Student: The target is a zinc-ribbon domain-containing protein from Feifania hominis, possibly just one domain of it, and the binder is a nanobody.

Target sequence: MGLSGDIMNKVKKATETATQKVGELTESAKLNMEISAVESDINDLYRELGRAVYFAAKTSDSIFDPAELIGKIDGKTDRLVELKAQQDDRRGLKTCAACGKRTDAENEFCPACGKKLD

Starting nanobody: QVQLQESGGGLVQPGGSLRLSCSASGSNLIDYDMGWYRQALGKQRELVANIFSSGVIIYIDSVKGRFTISRDNAKNMVYLQMNSLKPEDTAVYFCNAAPPGEYVPFHDAAYWGQGTQVTVSS

Computed backbone of the complex, before any changes:
Amino acid sequence: MGLSGDIMNKVKKATETATQKVGELTESAKLNMEISAVESDINDLYRELGRAVYFAAKTSDSIFDPAELIGKIDGKTDRLVELKAQQDDRRGLKTCAACGKRTDAENEFCPACGKKLD
Amino acid sequence: QVQLQESGGGLVQPGGSLRLSCSASGSNLIDYDMGWYRQALGKQRELVANIFSSGVIIYIDSVKGRFTISRDNAKNMVYLQMNSLKPEDTAVYFCNAAPPGEYVPFHDAAYWGQGTQVTVSS
């Protein structure tokens, strides 16, 4: 009778582990999708900026002020940095403030430049 | 075929205001770049303002600060608000629509309205 109880405990543990793994994959997929969407938005804004600059260069006496587009790009870039930091946290990584190398969050020093990691 | 129809032209005194409207039929213009051009008597057609499908706006220098282009994609309309009008603004004003990825001065695929007369005189 102890063997059947032991089998039930192992099945319960395996089920709980599988449920947790599915939940982690789902949240990782949502984060990756949001990162991709923001990257796509930034690329679209670059194309819009390029189209506007090109149009203005080819049209006599036209004036294009890029400030609004640059502001949108800055906002999306800030959001992307935030999302990539969340992705790094889920992966156990951090970014060296001195050189930008992404490394294991448990390291005390950057393996690329030697500076102390936060 | 896309058809564009301008309205709102007329006679106005210097310093006055007019609002031009351009309605489209035959297609949804949400992805089109839209613009206003003008042609004074004896002169070539020139850009006044362009609004890209993204909402990015370009004006010629002589109208910046006085004219405002806008679009209403839900109503399939583009507008030109013209303030502080001057005699040199007198022209026939044309609405333009260009398909995605086409630069209007270089491509015959752009659609044009028939024009609306704006006359600024004292």

What is the site like?

Tutor: It is a helical surface with an adjoining loop. The target's helices contribute charged D44, E48, R51, E68 and K72 and nonpolar L45, A52, F55, A56 and L69, while the loop supplies T59 and D61 through D65. Numbering is sequential along each chain, with no antibody scheme. All structures and binding effects here are computed, not measured. Each trial is compared with the parent, the best design so far.

Student: Is I57→K, in CDR2, worth synthesizing for tighter binding?

Tutor: Probably not; predicted binding looks unchanged. Neither the starting nanobody nor this variant has a reliable placement on the target, so the added charge has no identifiable partner.

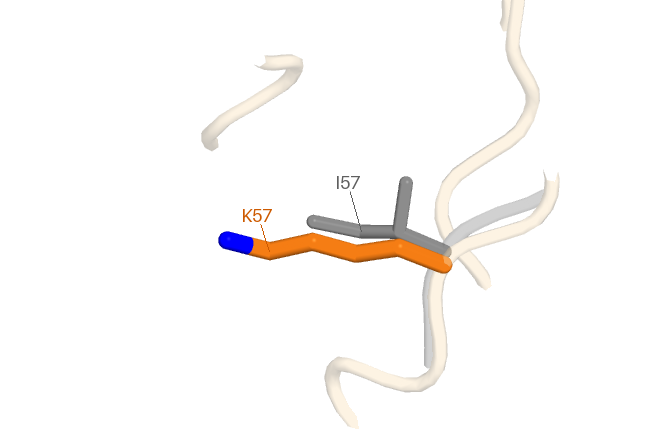
I57→K, with no target residue near enough to draw; close-ups show the old side chain in gray, the new in orange and target residues in blue. Here and below, any dashes link polar atoms that lie close in one sampled model; a bond that most other predictions lack is treated as absent in the text.

Student: After D33→Q, in CDR1, how well does it bind?

Tutor: Probably less well than before. Glutamine stays polar but drops the negative charge. With the binding position uncertain for both, no lost contact can be blamed.

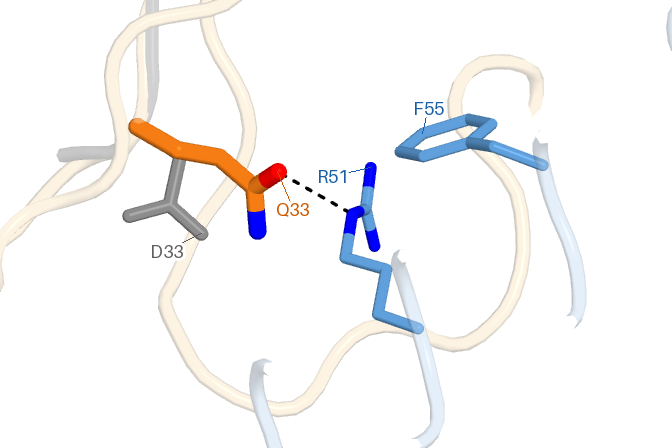
D33→Q near target R51 and F55, with the old binder overlaid on the new pose.

Student: Is V56→D, in CDR2, predicted to strengthen or weaken binding?

Tutor: Predicted to weaken it. An acid replaces a nonpolar side chain, and acids are costly to bury, but without a dependable structure that explanation is a guess.

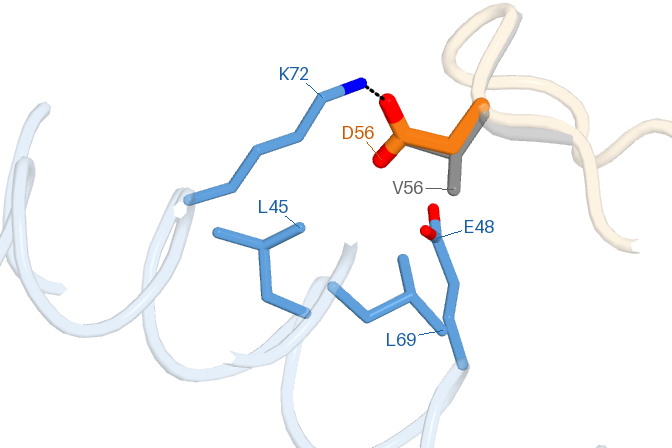
V56→D near target L45, E48, L69 and K72, with the old binder superimposed.

Student: Briefly, D33→P and binding?

Tutor: The prediction is that it impairs it. Proline removes the charge and constrains CDR1's backbone. The docking remains unresolved, so the cause is unclear.

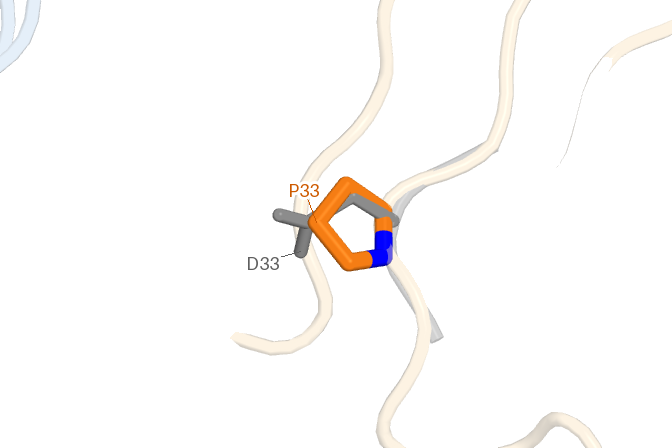
D33→P, with the old binder superimposed and no target residue close enough to show.

Student: Would I58→L, in CDR2, be worth making?

Tutor: No, it is expected to bind worse. Leucine matches isoleucine in size but branches farther from the backbone. Shape may matter here, though neither model gives trustworthy contacts.

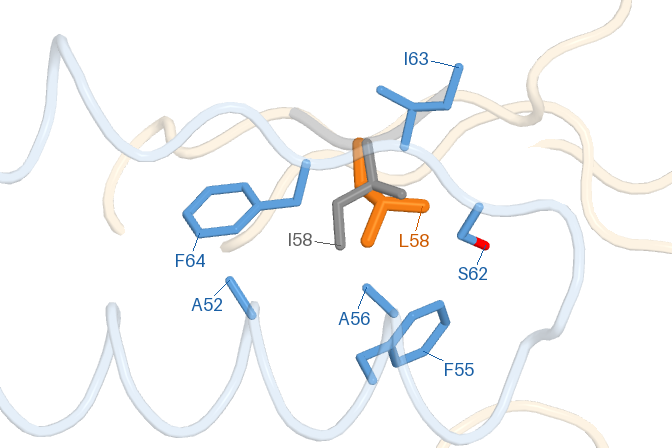
I58→L near target A52, F55, A56 and F64.

Student: How does it bind after F52→I, also in CDR2?

Tutor: Probably less well. A flat aromatic ring gives way to a smaller, branched side chain, but the complex is again too uncertain to say what is lost.

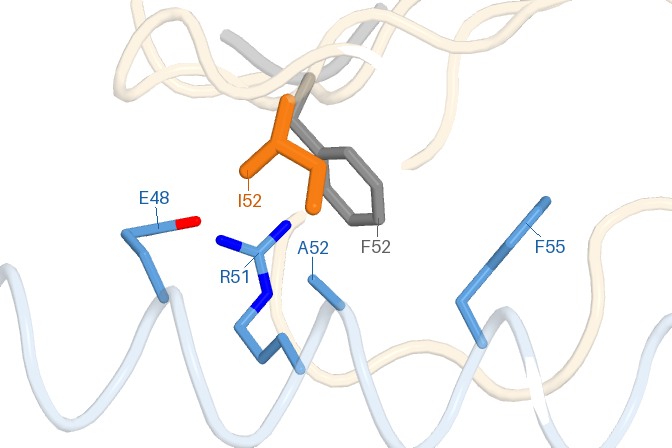
F52→I near target E48, R51, A52 and F55.

Student: Does Y103→E, in CDR3, strengthen or weaken binding?

Tutor: Neither; predicted binding stays about the same. Trading an aromatic ring for an acid leaves the nanobody without a settled position, so the starting design remains the parent.

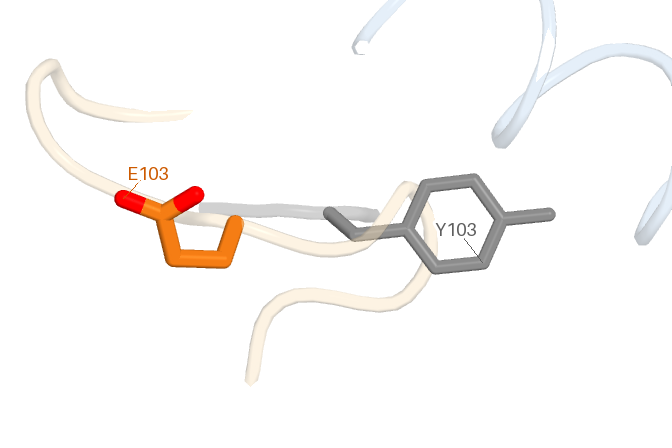
Y103→E, with the old binder superimposed and no target residue within drawing range.

Student: And S54→K, in CDR2?

Tutor: No real effect is predicted, so it is not kept. Where the parent has no reliable contacts, the lysine lies against target D44 and E48 and forms a salt bridge with D44. The charges suit each other, yet bring no clear gain.

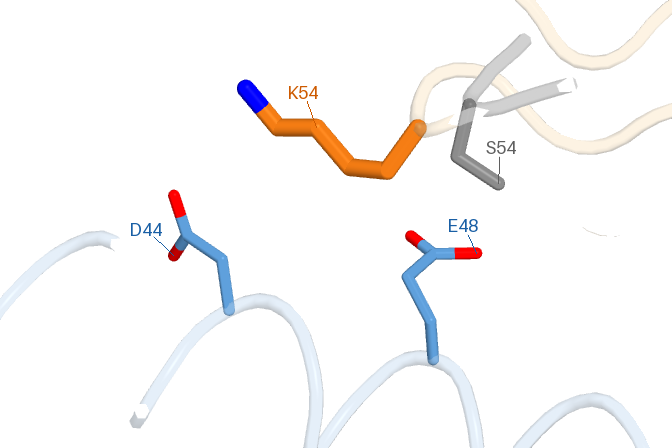
S54→K beside target D44 and E48.

Student: Is S53→P, next door, worth synthesizing?

Tutor: Yes, likely; predicted binding improves, and this becomes the parent. The nanobody now has a defined placement, although the proline only grazes target E48 and R51. Proline restricts backbone rotation, so it may hold CDR2 in a shape that lets its neighbors engage.

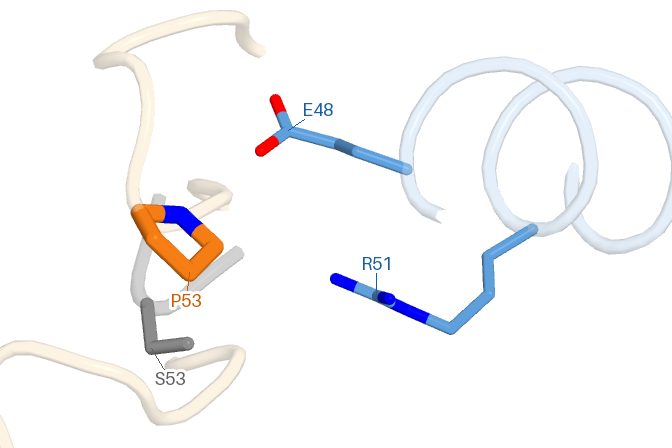
S53→P beside target E48 and R51.

Student: With that proline present, how well does it bind after S54→K?

Tutor: Probably about as well as before. Serine hydrogen-bonds to target E48, including through its backbone, and touches K72. Lysine keeps the backbone bond, rests on D44 and E48, and forms a salt bridge with D44.

Nearby, binder G55 and V56 gain backbone hydrogen bonds to E48 and binder F52 meets target F55, while V56 leaves target E68. These gains and losses may offset each other, and the serine stays.

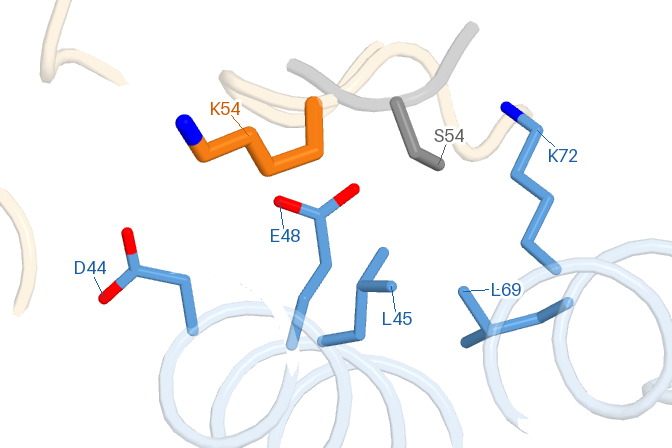
S54→K among target D44, L45, E48, L69 and K72.

Student: Is I58→V expected to strengthen or weaken binding?

Tutor: Expected to weaken it. Isoleucine nestles against target A52, F55 and F64, whereas valine, a carbon shorter, reaches only F64. It seems too small to fill this hydrophobic patch.

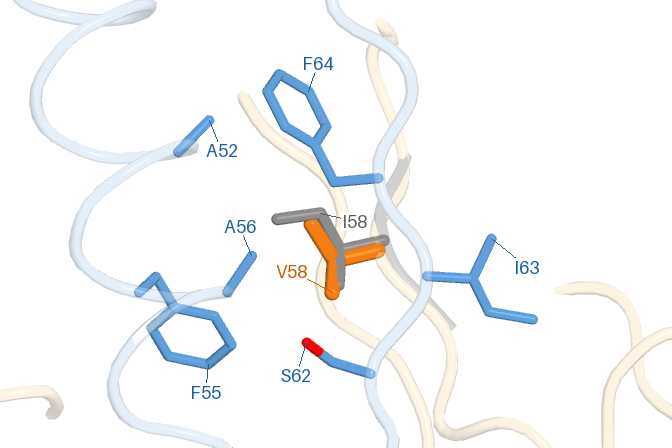
I58→V facing target A52, F55, A56 and F64.

Student: In short, S54→H and binding?

Tutor: No predicted effect, so the parent stands. Histidine gives up serine's side-chain hydrogen bond but lies on target D44, L45 and E48, with backbone bonds to E48 and K72. Its neighbors shift as they do with lysine. Broader contact alone appears insufficient.

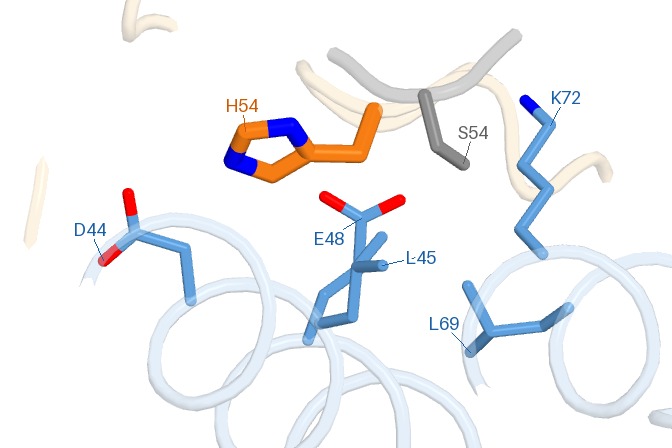
S54→H among target D44, L45, E48, L69 and K72.

Student: Would S54→L be worth making?

Tutor: Likely yes; it is modelled to bind better and becomes the parent. Leucine trades serine's side-chain bond for packing on target D44, L45 and E48, with backbone bonds to E48 and K72. Again binder G55 and V56 bond to E48, F52 meets target F55, and V56 leaves E68.

Histidine makes the same contacts, so they alone don't explain the gain. Perhaps nonpolar leucine better suits L45 and the carbon portions of the acidic side chains.

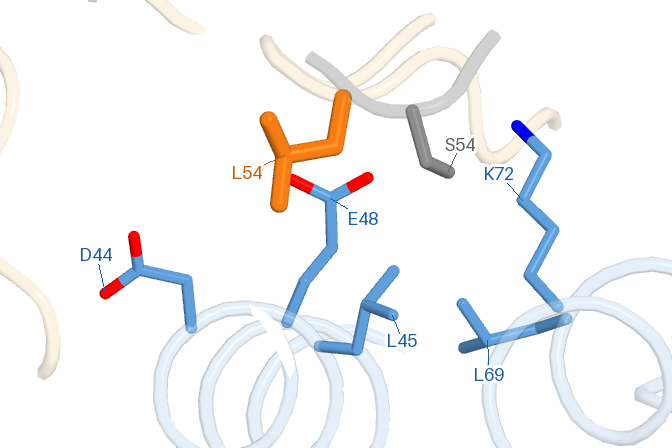
S54→L among target D44, L45, E48, L69 and K72.

Student: After V56→A, how well does it bind?

Tutor: Probably far better than before, and this is the new parent. Both residues sit against target E48, F64 and L69 and make a backbone hydrogen bond to E48, so the contacts don't account for so large a change. One possibility is that valine crowds this spot and alanine lets the loop settle.

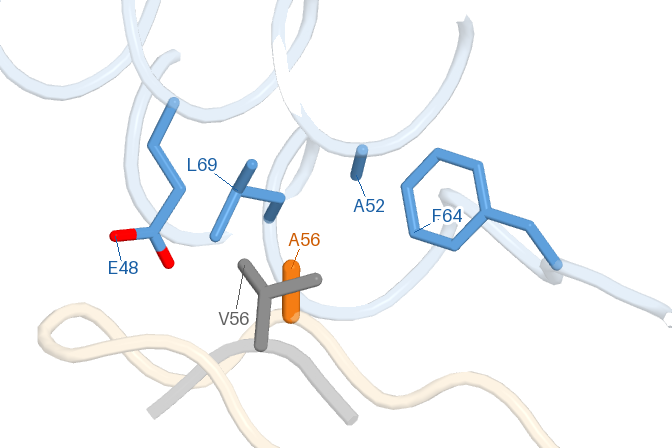
V56→A beside target E48, A52, F64 and L69.

Student: Does F52→L strengthen or weaken binding?

Tutor: Neither, by prediction, and phenylalanine stays. Leucine retains its contacts with target E48, R51 and A52 but loses F55. Binder I60 picks up target D61, while binder I58 loses target A56. The ring seems dispensable in this parent. Isoleucine's earlier setback could reflect its different branching or the different parent.

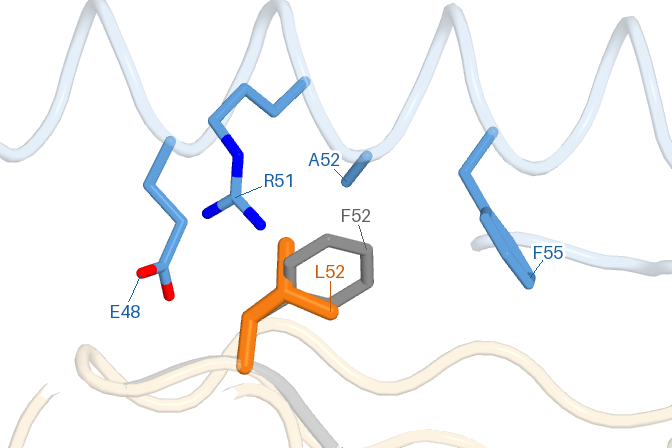
F52→L beside target E48, R51, A52 and F55.

Student: Briefly, N50→F, at the start of CDR2?

Tutor: No effect is expected, and it is not carried forward. Asparagine and phenylalanine both lean on target F55. An aromatic partner is chemically reasonable, but the larger ring finds no additional target residue.

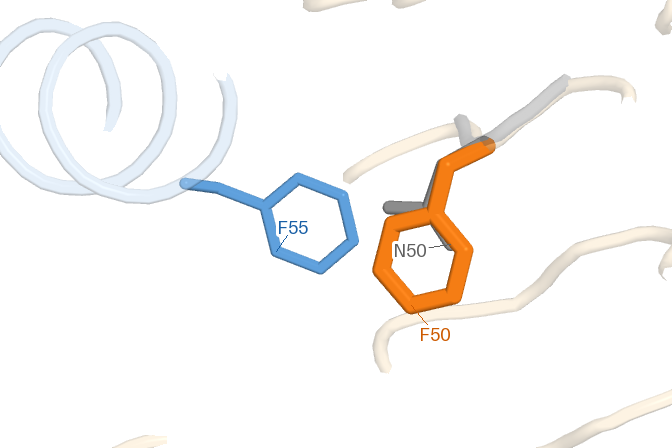
N50→F beside target F55.

Student: Is V104→E, in CDR3, worth synthesizing?

Tutor: Probably not; computed binding barely changes, so valine stays. Valine touches target F55, while glutamate makes no lasting contact. That suggests a peripheral position, with other binder residues covering F55 well enough.

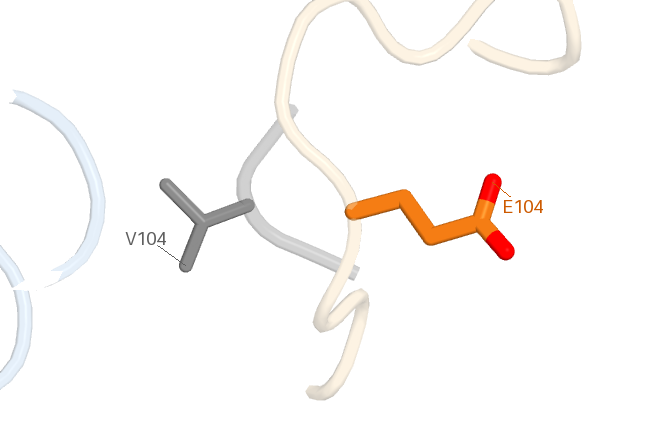
V104→E, with the old binder superimposed and no target residue near enough to draw.

Student: How well does it bind after I58→R?

Tutor: Probably far less well. Isoleucine fits against target A52, F55, A56 and F64. Arginine keeps all but A52 and adds hydrogen bonds to T59 and the backbone of F55. However, binder L47 loses target F55 and T59, and binder N50 loses F55. A long, charged side chain in this nonpolar patch likely disrupts the surrounding packing more than its hydrogen bonds repay.

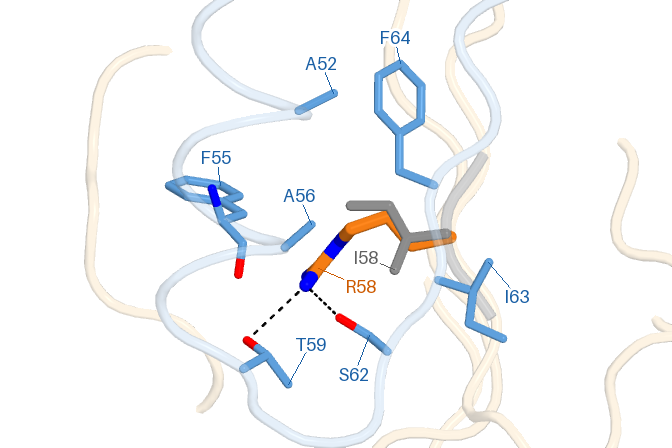
I58→R among target A52, F55, A56, T59 and F64.

Student: Is D33→S predicted to strengthen or weaken binding?

Tutor: Neither; the prediction stays about level, and the parent is retained. Aspartate forms a salt bridge with target R51, whereas serine has no persistent contact. The bridge therefore seems to add little here, and lost charge is a doubtful explanation for the earlier glutamine and proline results.

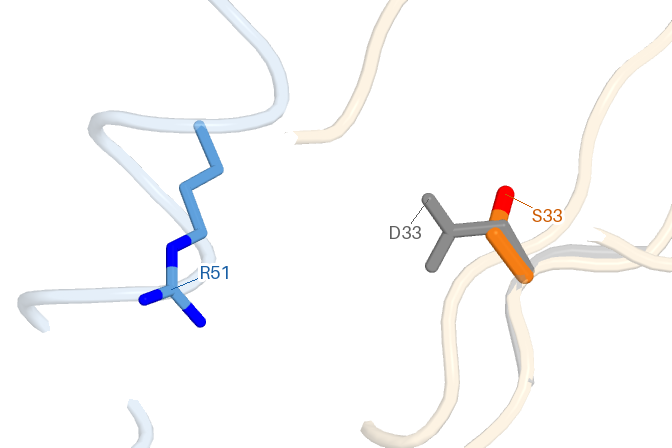
D33→S beside target R51.

Student: Which design comes out best overall?

Tutor: The one carrying S53→P+S54→L+V56→A, all in CDR2. It is predicted to bind far better than the start, with a confidently modelled interface.

Its sequence: QVQLQESGGGLVQPGGSLRLSCSASGSNLIDYDMGWYRQALGKQRELVANIFPLGAIIYIDSVKGRFTISRDNAKNMVYLQMNSLKPEDTAVYFCNAAPPGEYVPFHDAAYWGQGTQVTVSS

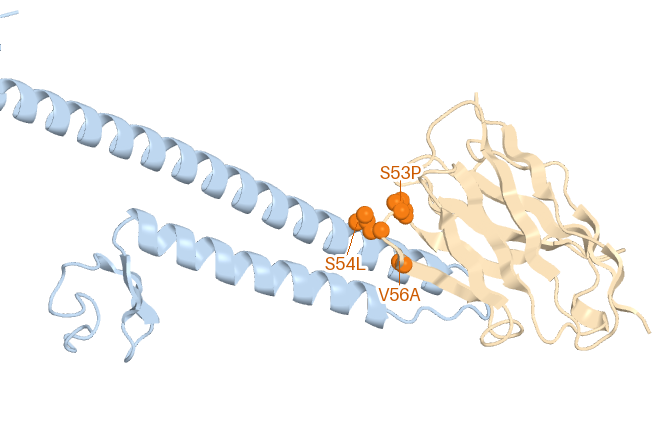
The final complex, with the target in pale blue, the binder in pale orange and side chains that differ from the start as orange spheres.

Student: So what does this target want from a binder?

Tutor: The predictions favor an interface carried by a largely nonpolar CDR2. They favor proline at binder position 53, perhaps for loop shape, leucine at 54 against target L45, and a small alanine at 56 against F64 and L69. The backbone of binder residues 54 to 56 hydrogen-bonds to target E48. Position 58 does best with isoleucine, against target A52, F55, A56 and F64, while 52 accepts phenylalanine or leucine.

Binder L47, N50, V104 and P105 also surround target F55, though 50 and 104 tolerate the substitutions tried. Binder Y59 and D61 make backbone hydrogen bonds with target I63 and D61 respectively, but their importance is untested.

The predictions argue against leucine, valine and especially arginine at binder 58. Less certainly, since they come from poorly defined complexes, they disfavor aspartate at 56, isoleucine at 52, and glutamine or proline at 33. Overall, they favor well-fitted nonpolar side chains over added salt bridges.